Mutations in a minibinder against a cupin type-2 domain-containing protein

Target, a cupin type-2 domain-containing protein: MPPSTDNTAKAPACLRQPAREQQPARVPAQRQAPPSPQATTMAGGPLNFPLPWHDTEIAAMEFQQITLPPQASTGWHYHHGPLLVTVHQGTLRRRLADGTVTAHAAGTSFVEPPGPANIHTGDNPDSTTVIL

Starting minibinder, 94 residues: MKYILRVLYLDENEEDGMFDAVEVEITEEQYKEGKAIKEKYKDDDDKQGEKIAKFLNKNTDKEFEYDADEEIVKIKDEDGNWIDVFEGADFKEQ

Structure prediction before any mutation:
């Protein structure tokens, strides 16, 4: 199957431009390309005050729902701004730059820091849909 | 103990820092060989790059080369284009 040049489904970042976990490219699979995460922008916009964040500030935020069907993966990526993530359903598996693997159950929250030193994946190896 | 060779290269969709990847399980011997190359040539980037590219050609089903002018390892994509590898090869334990 030739590589698809389909439109990549990328969502804009928010909260100092947190990126989306959408990943179009993976280790190539023949006809059974892995399912892709889906992102829906729920709300967003400029903040009425800049929010201090380390040595910079956050001027806008975007609230997105990310759905990972069973076996979906974002692939390796990093964000240009921080992502504040809450797991609503399922358990999100993350693989981190240093090889660490973490699991984040529904009801928990965490931050994905920005920058190319913070490459990671978001994976759903289970049979239950993950909703973030 | 599981040993992973990970090579990331630039996705055409750079806006979000997304990568294509070669990830393969390797043997402990291959892991030690890769780590040894990085340590032995830690002060000679060109030699390290050349040795790493050869290691990757030997141990993956992809084609790599080291570009001394750009000082970067490259991978050949399906269309025959040479793509920059992001920060070389990574050797991880899981």
């Amino acid at each position: 199957m030739p590589p698809s040049t389909d439109n990549t489904a990328k969502a804009p970042a928010c909260l100092r431009q947190p990126a989306r976990e959408q990943q179009p490219a993976r280790v190539p699979a023949q006809r059974q390309a892995p399912p892709s995460p889906q992102a829906t922008t729920m709300a967003g916009g400029p903040l009425n005050f800049p929010l201090p964040w380390h040595d910079t500030e956050i001027a806008a935020m975007e609230f997105q729902q990310i759905t990972l069907p069973p076996q979906a993966s974002t692939g390796w990526h990093y964000h240009h701004g921080p992502l504040l993530v809450t797991v609503h359903q399922g358990t999100l598996r993350r693989r981190l730059a240093d090889g660490t693997v973490t699991a984040h159950a529904a009801g928990t929250s965490f931050v994905e820091p920005p920058g190319p030193a913070n490459i990671h994946t978001g994976d759903n190896p289970d049979s239950t849909t993950v909703i973030l | 103990m599981k040993y992973i060779l990970r090579v990331l290269y630039l996705d055409e969709n750079e806006e979000d820092g997304m990568f294509d990847a070669v990830e393969v399980e390797i043997t402990e011997e291959q892991y030690k060989e890769g780590k040894a190359i990085k340590e032995k040539y830690k002060d000679d980037d060109d030699k390290q790059g050349e040795k790493i590219a050869k290691f990757l050609n030997k141990n993956t089903d992809k084609e790599f080369e080291y570009d001394a002018d750009e000082e970067i390892v490259k991978i050949k994509d399906e269309d025959g284009n040479w793509i920059d590898v992001f920060e070389g090869a990574d050797f991880k334990e899981q």

The site centred on a target loop bearing W76, H77 and Y78. Binder G17 and F19 formed backbone hydrogen bonds with Y78 and W76, respectively, while the F19 ring lay against this loop and target I119. Binder R6, L8 and E23 gathered around W76, with R6 also bonding to the backbone of target A97, and binder F86 rested on target P116. All structures were computed, and every binding outcome was a prediction from a modelled interface rather than a measurement. Each candidate was made from the current lead, initially the starting design, and all mutations were in the binder.

Following M18L, the target was predicted to be bound less well than by the starting design. In a binder loop, M18 had lain against target H77; with leucine, no reliable binding arrangement emerged. Leucine's branched side chain may have fitted less readily than flexible methionine.

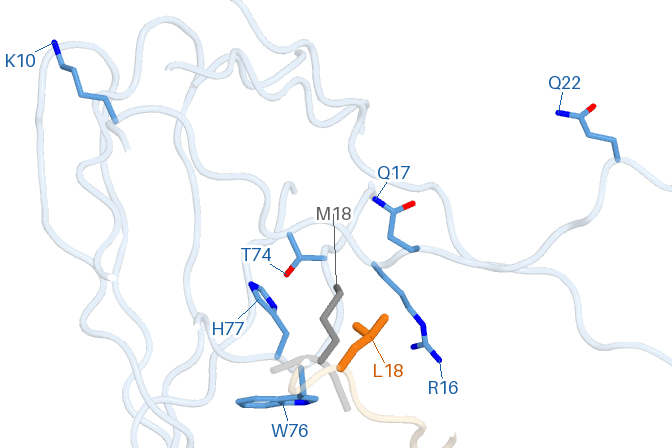
M18L near target T74, W76 and H77, with the old side chain gray, the new one orange and target residues blue. Each close-up shows one of several predicted models, with close polar atoms joined by dashes; a bond that most other predictions lack is treated as absent in the text.

The binder next received N13K/E15Y, and predicted binding declined. Neither loop position had touched the target consistently, yet the candidate could not be placed with confidence. The contacts did not explain the loss.

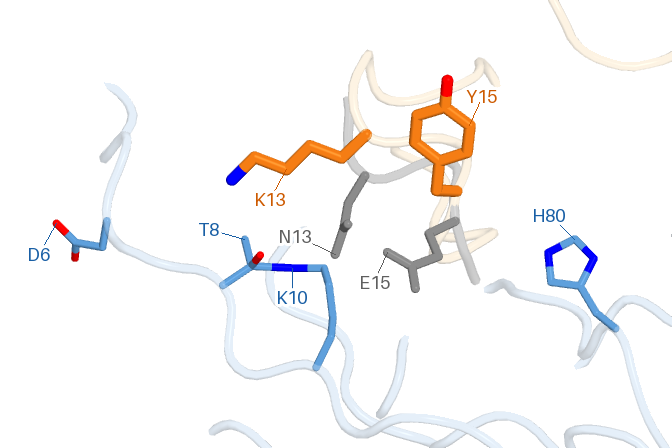
N13K/E15Y laid onto the earlier pose, near target D6, T8, K10 and H80.

E78T and the current lead were predicted to bind about equally. The binder shifted, but neither glutamate nor threonine at this loop position engaged the target steadily. The mutation was not kept.

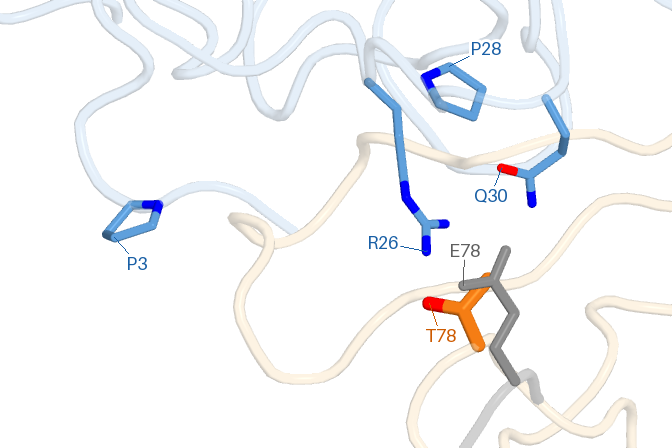
E78T with target P3, R26, P28 and Q30.

In the F19G/A21V candidate, the binder's modelled hold was weaker, and its placement became uncertain. Both positions lay in strand 2, where A21 had only grazed target W76, whereas F19 had packed against W76, H77, Y78 and I119. Removing the ring was the likelier cause, although the mutations were not separated.

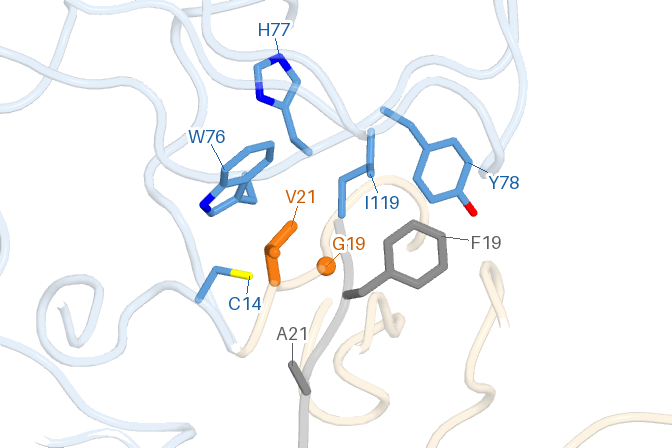
F19G/A21V with target W76, H77, Y78 and I119.

Benchmarked against the current lead, G17N/M18Q ranked higher for predicted binding and was carried forward. Loop residue N17 kept glycine's backbone pairing with target Y78, added a side-chain hydrogen bond to the Y78 backbone, and packed against Y78 and H80. Q18 exchanged methionine's H77 contact for a bond to the backbone of target T74. As the binder moved, its D16 bonded to H80 and its F19 left I119. Polar side chains appeared to suit this accessible target backbone, though neither mutation could be credited alone.

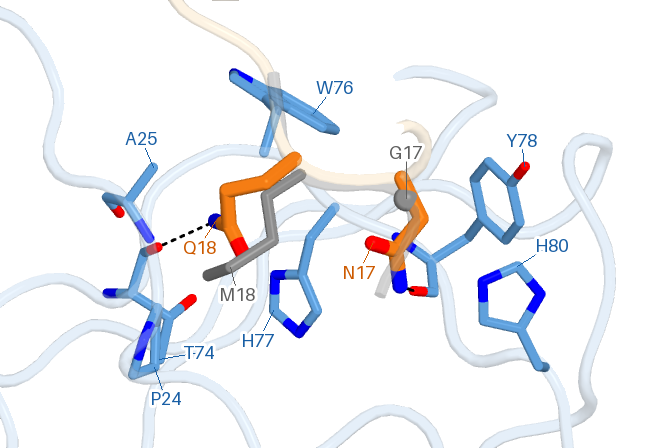
G17N/M18Q with target T74, W76, H77, Y78 and H80.

With N17S/E93D, the predicted grip loosened. S17 preserved the backbone pairing and the packing on target Y78 and H80 but lacked asparagine's side-chain bond, perhaps because serine was too short. In strand 6, D93 gave up a faint contact with target G99. The shifted binder gained a bond from K92 to the target A97 backbone, which evidently did not compensate.

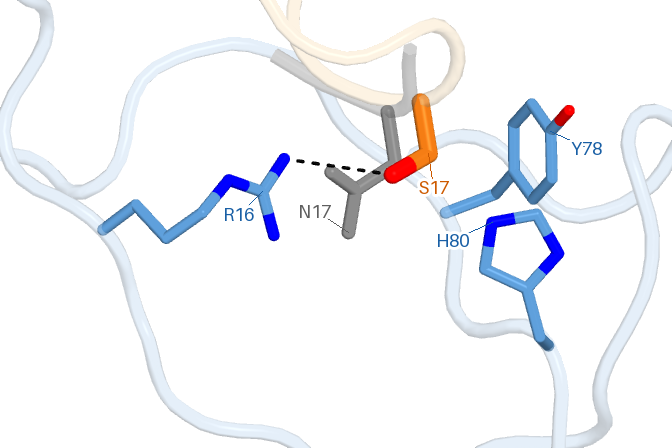
N17S near target Y78 and H80, with the old binder laid onto the new pose.

Following F19I/K92E, the target was expected to be bound far worse, and no dependable complex was obtained. F19 had covered target W76, H77 and Y78, and K92, in strand 6, had leaned on target D98. Isoleucine may have replaced the flat ring poorly, glutamate may have been repelled by D98, or both.

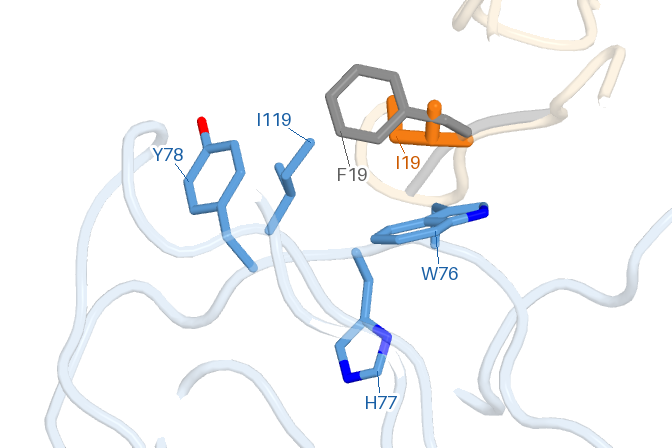
F19I laid onto the earlier pose, beside target W76, H77, Y78 and I119.

The mutation K92I was made alone, and the predicted outcome was a large improvement, making this the current lead. Where lysine had packed against target D98, isoleucine only brushed A97, D98 and G99, and the binder shifted. Such light contacts did not account for the gain. Possibly a β-branched, nonpolar residue steadied the strand or allowed better seating.

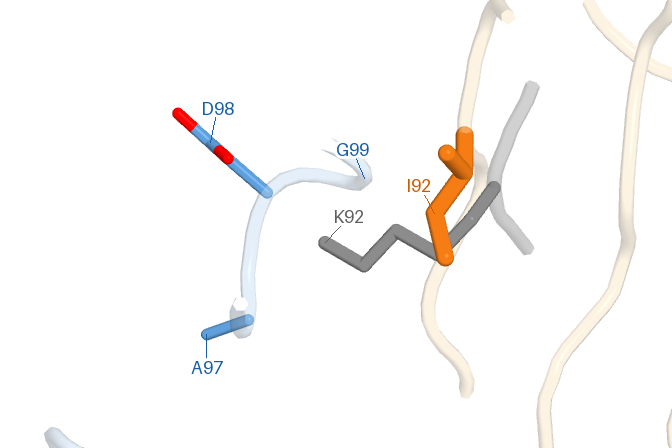
K92I with target A97, D98 and G99.

Set against the current lead, N17L/Q94K was predicted to bind far more weakly. Leucine retained the backbone pairing and the packing on target Y78 and H80, but its side chain could not hydrogen-bond to Y78. Binder D16 also lost its bond to H80 as the pose changed. Terminal residue 94 merely skimmed target G99 before, and G99 and V101 afterwards. Together with the serine candidate, this suggested that the N17 amide mattered, although both tests included another mutation.

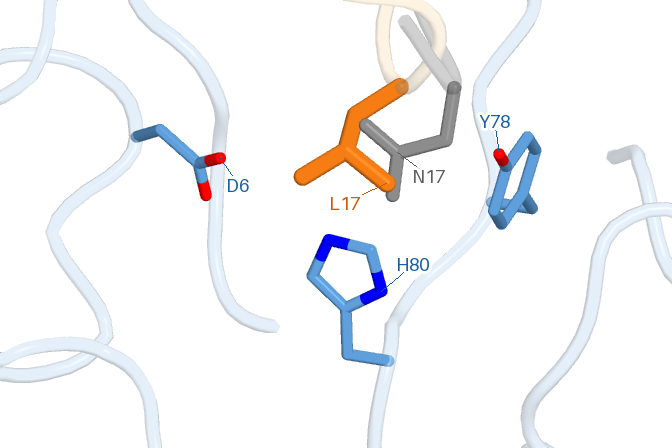
N17L near target Y78 and H80, with the old binder laid onto the new pose.

In the E87N/D90H candidate, the computed hold was stronger, and both mutations were retained. Loop residue E87 had scarcely reached target P116, whereas N87 hydrogen-bonded to its backbone. In strand 6, H90 sat against target A97, where aspartate had made no lasting contact. The binder resettled: its L8 reached A97, its R6 bonded to the target L96 backbone while nearing the like-charged R95, and its E23 lost a hydrogen bond to W76 and a salt bridge to R95. Removing acidic groups from the face approaching target D98 may also have helped.

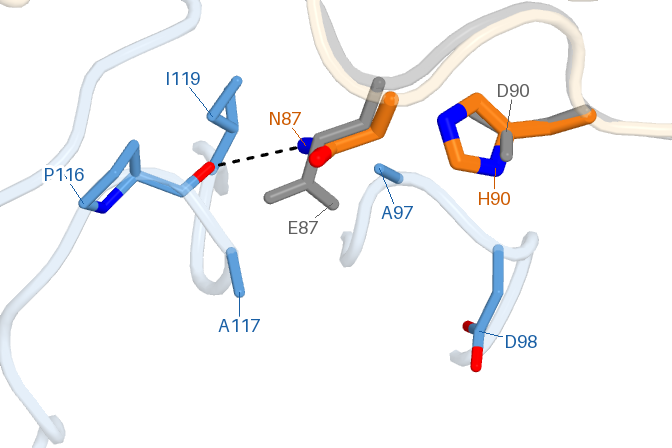
E87N/D90H near target A97, D98 and P116, with the old binder laid onto the new pose.

Compared with the current lead, Q18V/F19W ranked far lower for predicted binding. Q18 had by then been packing against and hydrogen-bonding to target Q23, whereas valine only grazed W76. W19 kept the backbone pairing with W76 but lost the H77 packing and a backbone bond to target R26. Binder N87 also lost its bond to P116. The larger ring may have displaced the binder, though valine could equally have contributed.

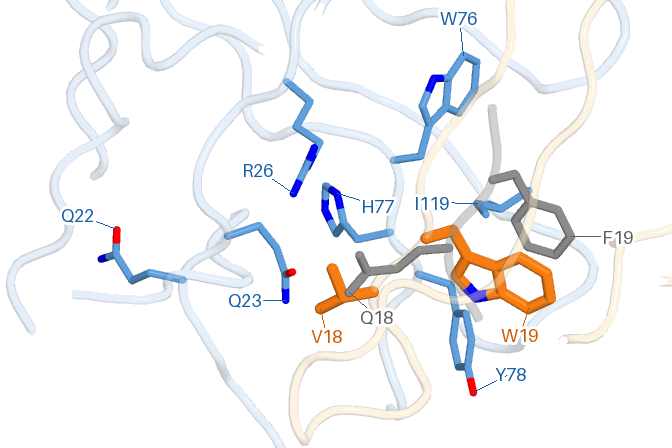
Q18V/F19W with target Q23, R26, W76, H77, Y78 and I119.

With A21L/E23R, the modelled grip loosened greatly, leaving no trustworthy pose. Both strand 2 residues had been in only marginal contact with target W76, so lost contacts explained little. Leucine might have crowded W76, and arginine might have been repelled by target R95.

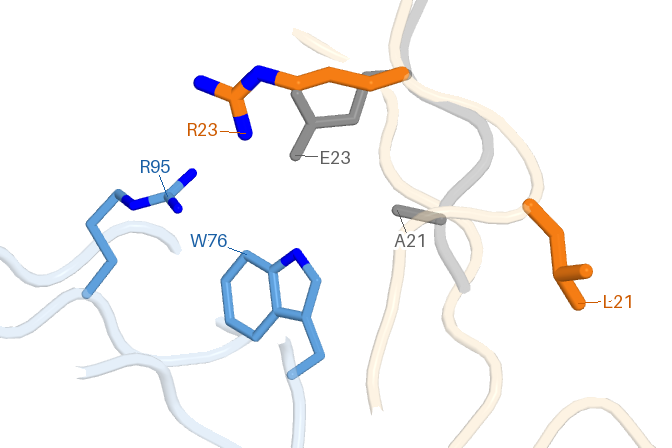
A21L/E23R laid onto the earlier pose, beside target W76 and R95.

Following F86L/H90L, the target was predicted to be bound far less well. Loop residue F86 had spanned target P116 and I119, but leucine reached only I119. L90 still lay against target A97, although binder R6 no longer packed there. Rings may have filled these surfaces better than leucine, but their separate contributions were unresolved.

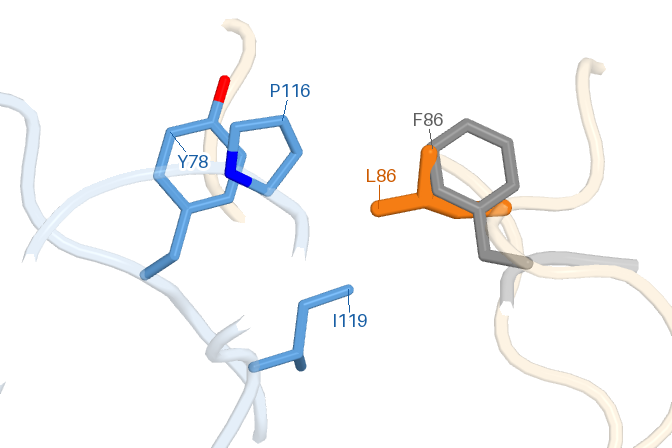
F86L with target Y78, P116 and I119.

The binder was given D16L/D20P, and the result was a steep decline in predicted binding, with no reliable placement. D16 had hydrogen-bonded to target H80, and D20 had formed a salt bridge with target R26. Neither new side chain could do the same, and proline may also have distorted strand 2 beside F19.

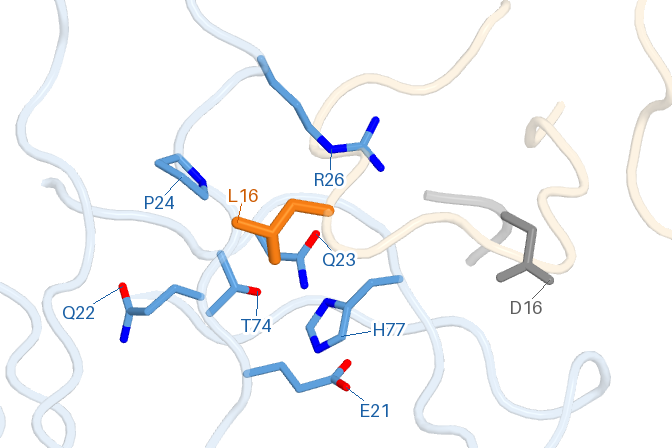
D16L laid onto the earlier pose, with target Q23, R26, T74 and H77.

Relative to the current lead, N87D was predicted to bind more weakly. The bond to the target P116 backbone disappeared, the binder shifted, and aspartate found no steady partner. Although similar in size to asparagine, charged aspartate cannot donate a side-chain hydrogen bond to a backbone carbonyl, which probably explained the loss. That reading also fitted the faint contact made earlier by E87.

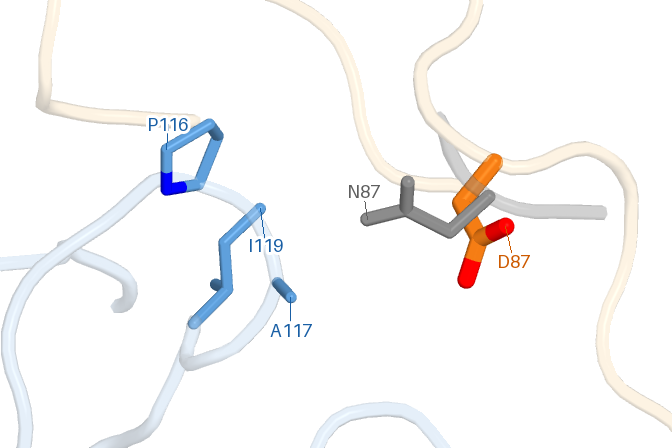
N87D with target P116, A117 and I119.

In the R6G/L8A candidate, the predicted hold was far weaker, and the binder's position on the target could no longer be established. Both residues lay in strand 1. R6 had rested against target W76 and A97 and hydrogen-bonded to the backbones of L96 and A97, while L8 had covered target W76, A97 and I119. Glycine and alanine were presumably too small to bridge these separate target segments, although the cost of each mutation was not isolated.

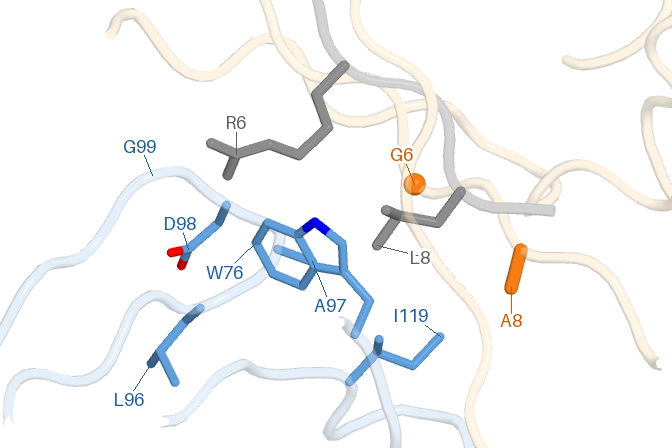
R6G/L8A laid onto the earlier pose, near target W76, L96, A97 and I119.

Benchmarked against the current lead, D11Q/N87Q ranked lower for predicted binding. Q87 still bonded to the target P116 backbone in a shifted pose, while loop residue 11 went from a salt bridge with target R26 to a glancing contact. The lost charge pair offered the simpler explanation, but a cost from the longer amide at 87 could not be excluded.

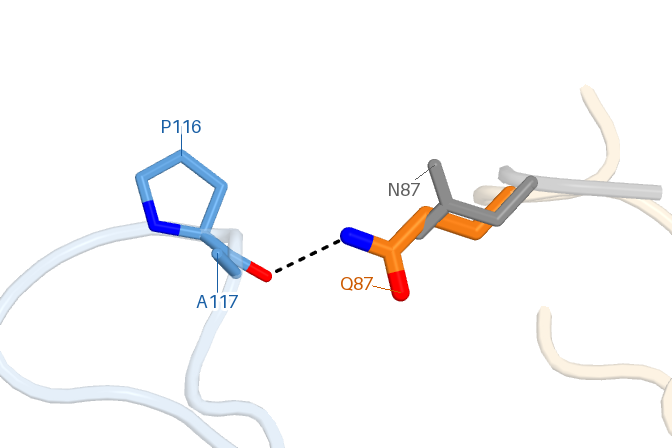
N87Q near target P116 and A117, with the old binder laid onto the new pose.

With R6F, the computed grip loosened sharply, and no convincing complex emerged. Phenylalanine removed the positive charge near target R95 and offered bulk for packing against W76 and A97, but it could not reproduce arginine's hydrogen bonds to the L96 and A97 backbones. Taken with the glycine candidate, this suggested that arginine's reach and hydrogen bonding outweighed any repulsion from R95.

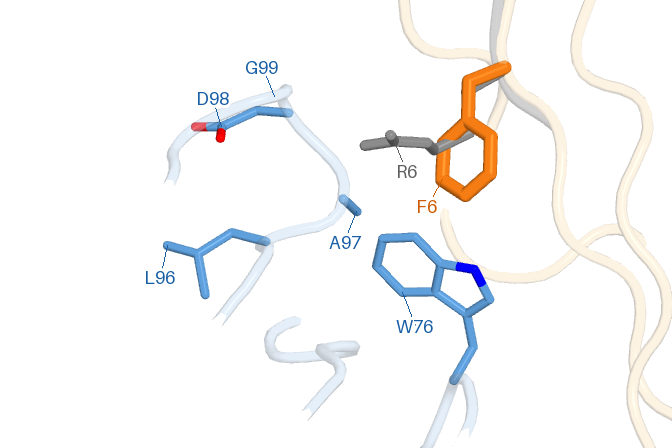
R6F laid onto the earlier pose, near target W76, L96, A97 and D98.

The best design overall carried G17N/M18Q/E87N/D90H/K92I. It was predicted to bind far better than the starting design, and its interface was modelled with confidence.

Final minibinder: MKYILRVLYLDENEEDNQFDAVEVEITEEQYKEGKAIKEKYKDDDDKQGEKIAKFLNKNTDKEFEYDADEEIVKIKDEDGNWIDVFNGAHFIEQ

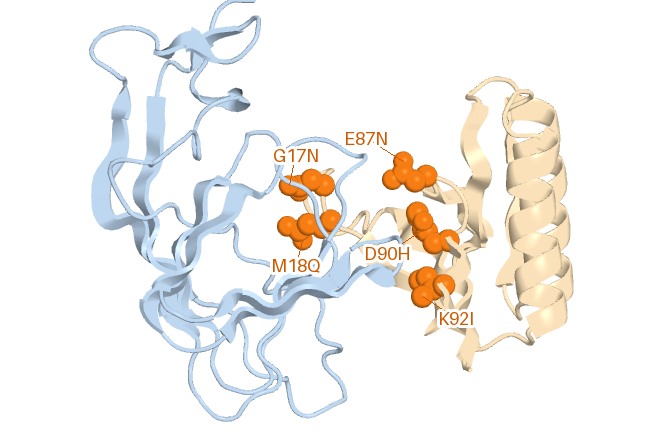
The whole final complex, with the target pale blue, the binder pale orange and the side chains that differ from the start as orange spheres.

Overall, the predictions favoured a binder that paired its backbone with target W76 and Y78 through positions 19 and 17, and covered the neighbouring surface with F19, L8 and F86. Around this core, they favoured side chains that could hydrogen-bond to the target backbone: arginine at 6 for L96 and A97, asparagine at 17 for Y78, and an amide at 87 for P116. At the edge, the preferred design had aspartates at 11 and 20 facing target R26, D16 facing H80, and a flexible, polar Q18 facing Q23. Beside target A97 to G99, it had histidine at 90 and nonpolar isoleucine at 92, the only mutation to give a predicted gain when tested alone.

The predictions argued most directly against phenylalanine at 6, leucine at 18 and an acidic residue at 87. Less certainly, because the mutations came in pairs, they also disfavoured replacing either phenylalanine at 19 or 86, shrinking L8, removing the N17 amide or the acids facing target R26, and placing proline, extra bulk or a positive charge in strand 2.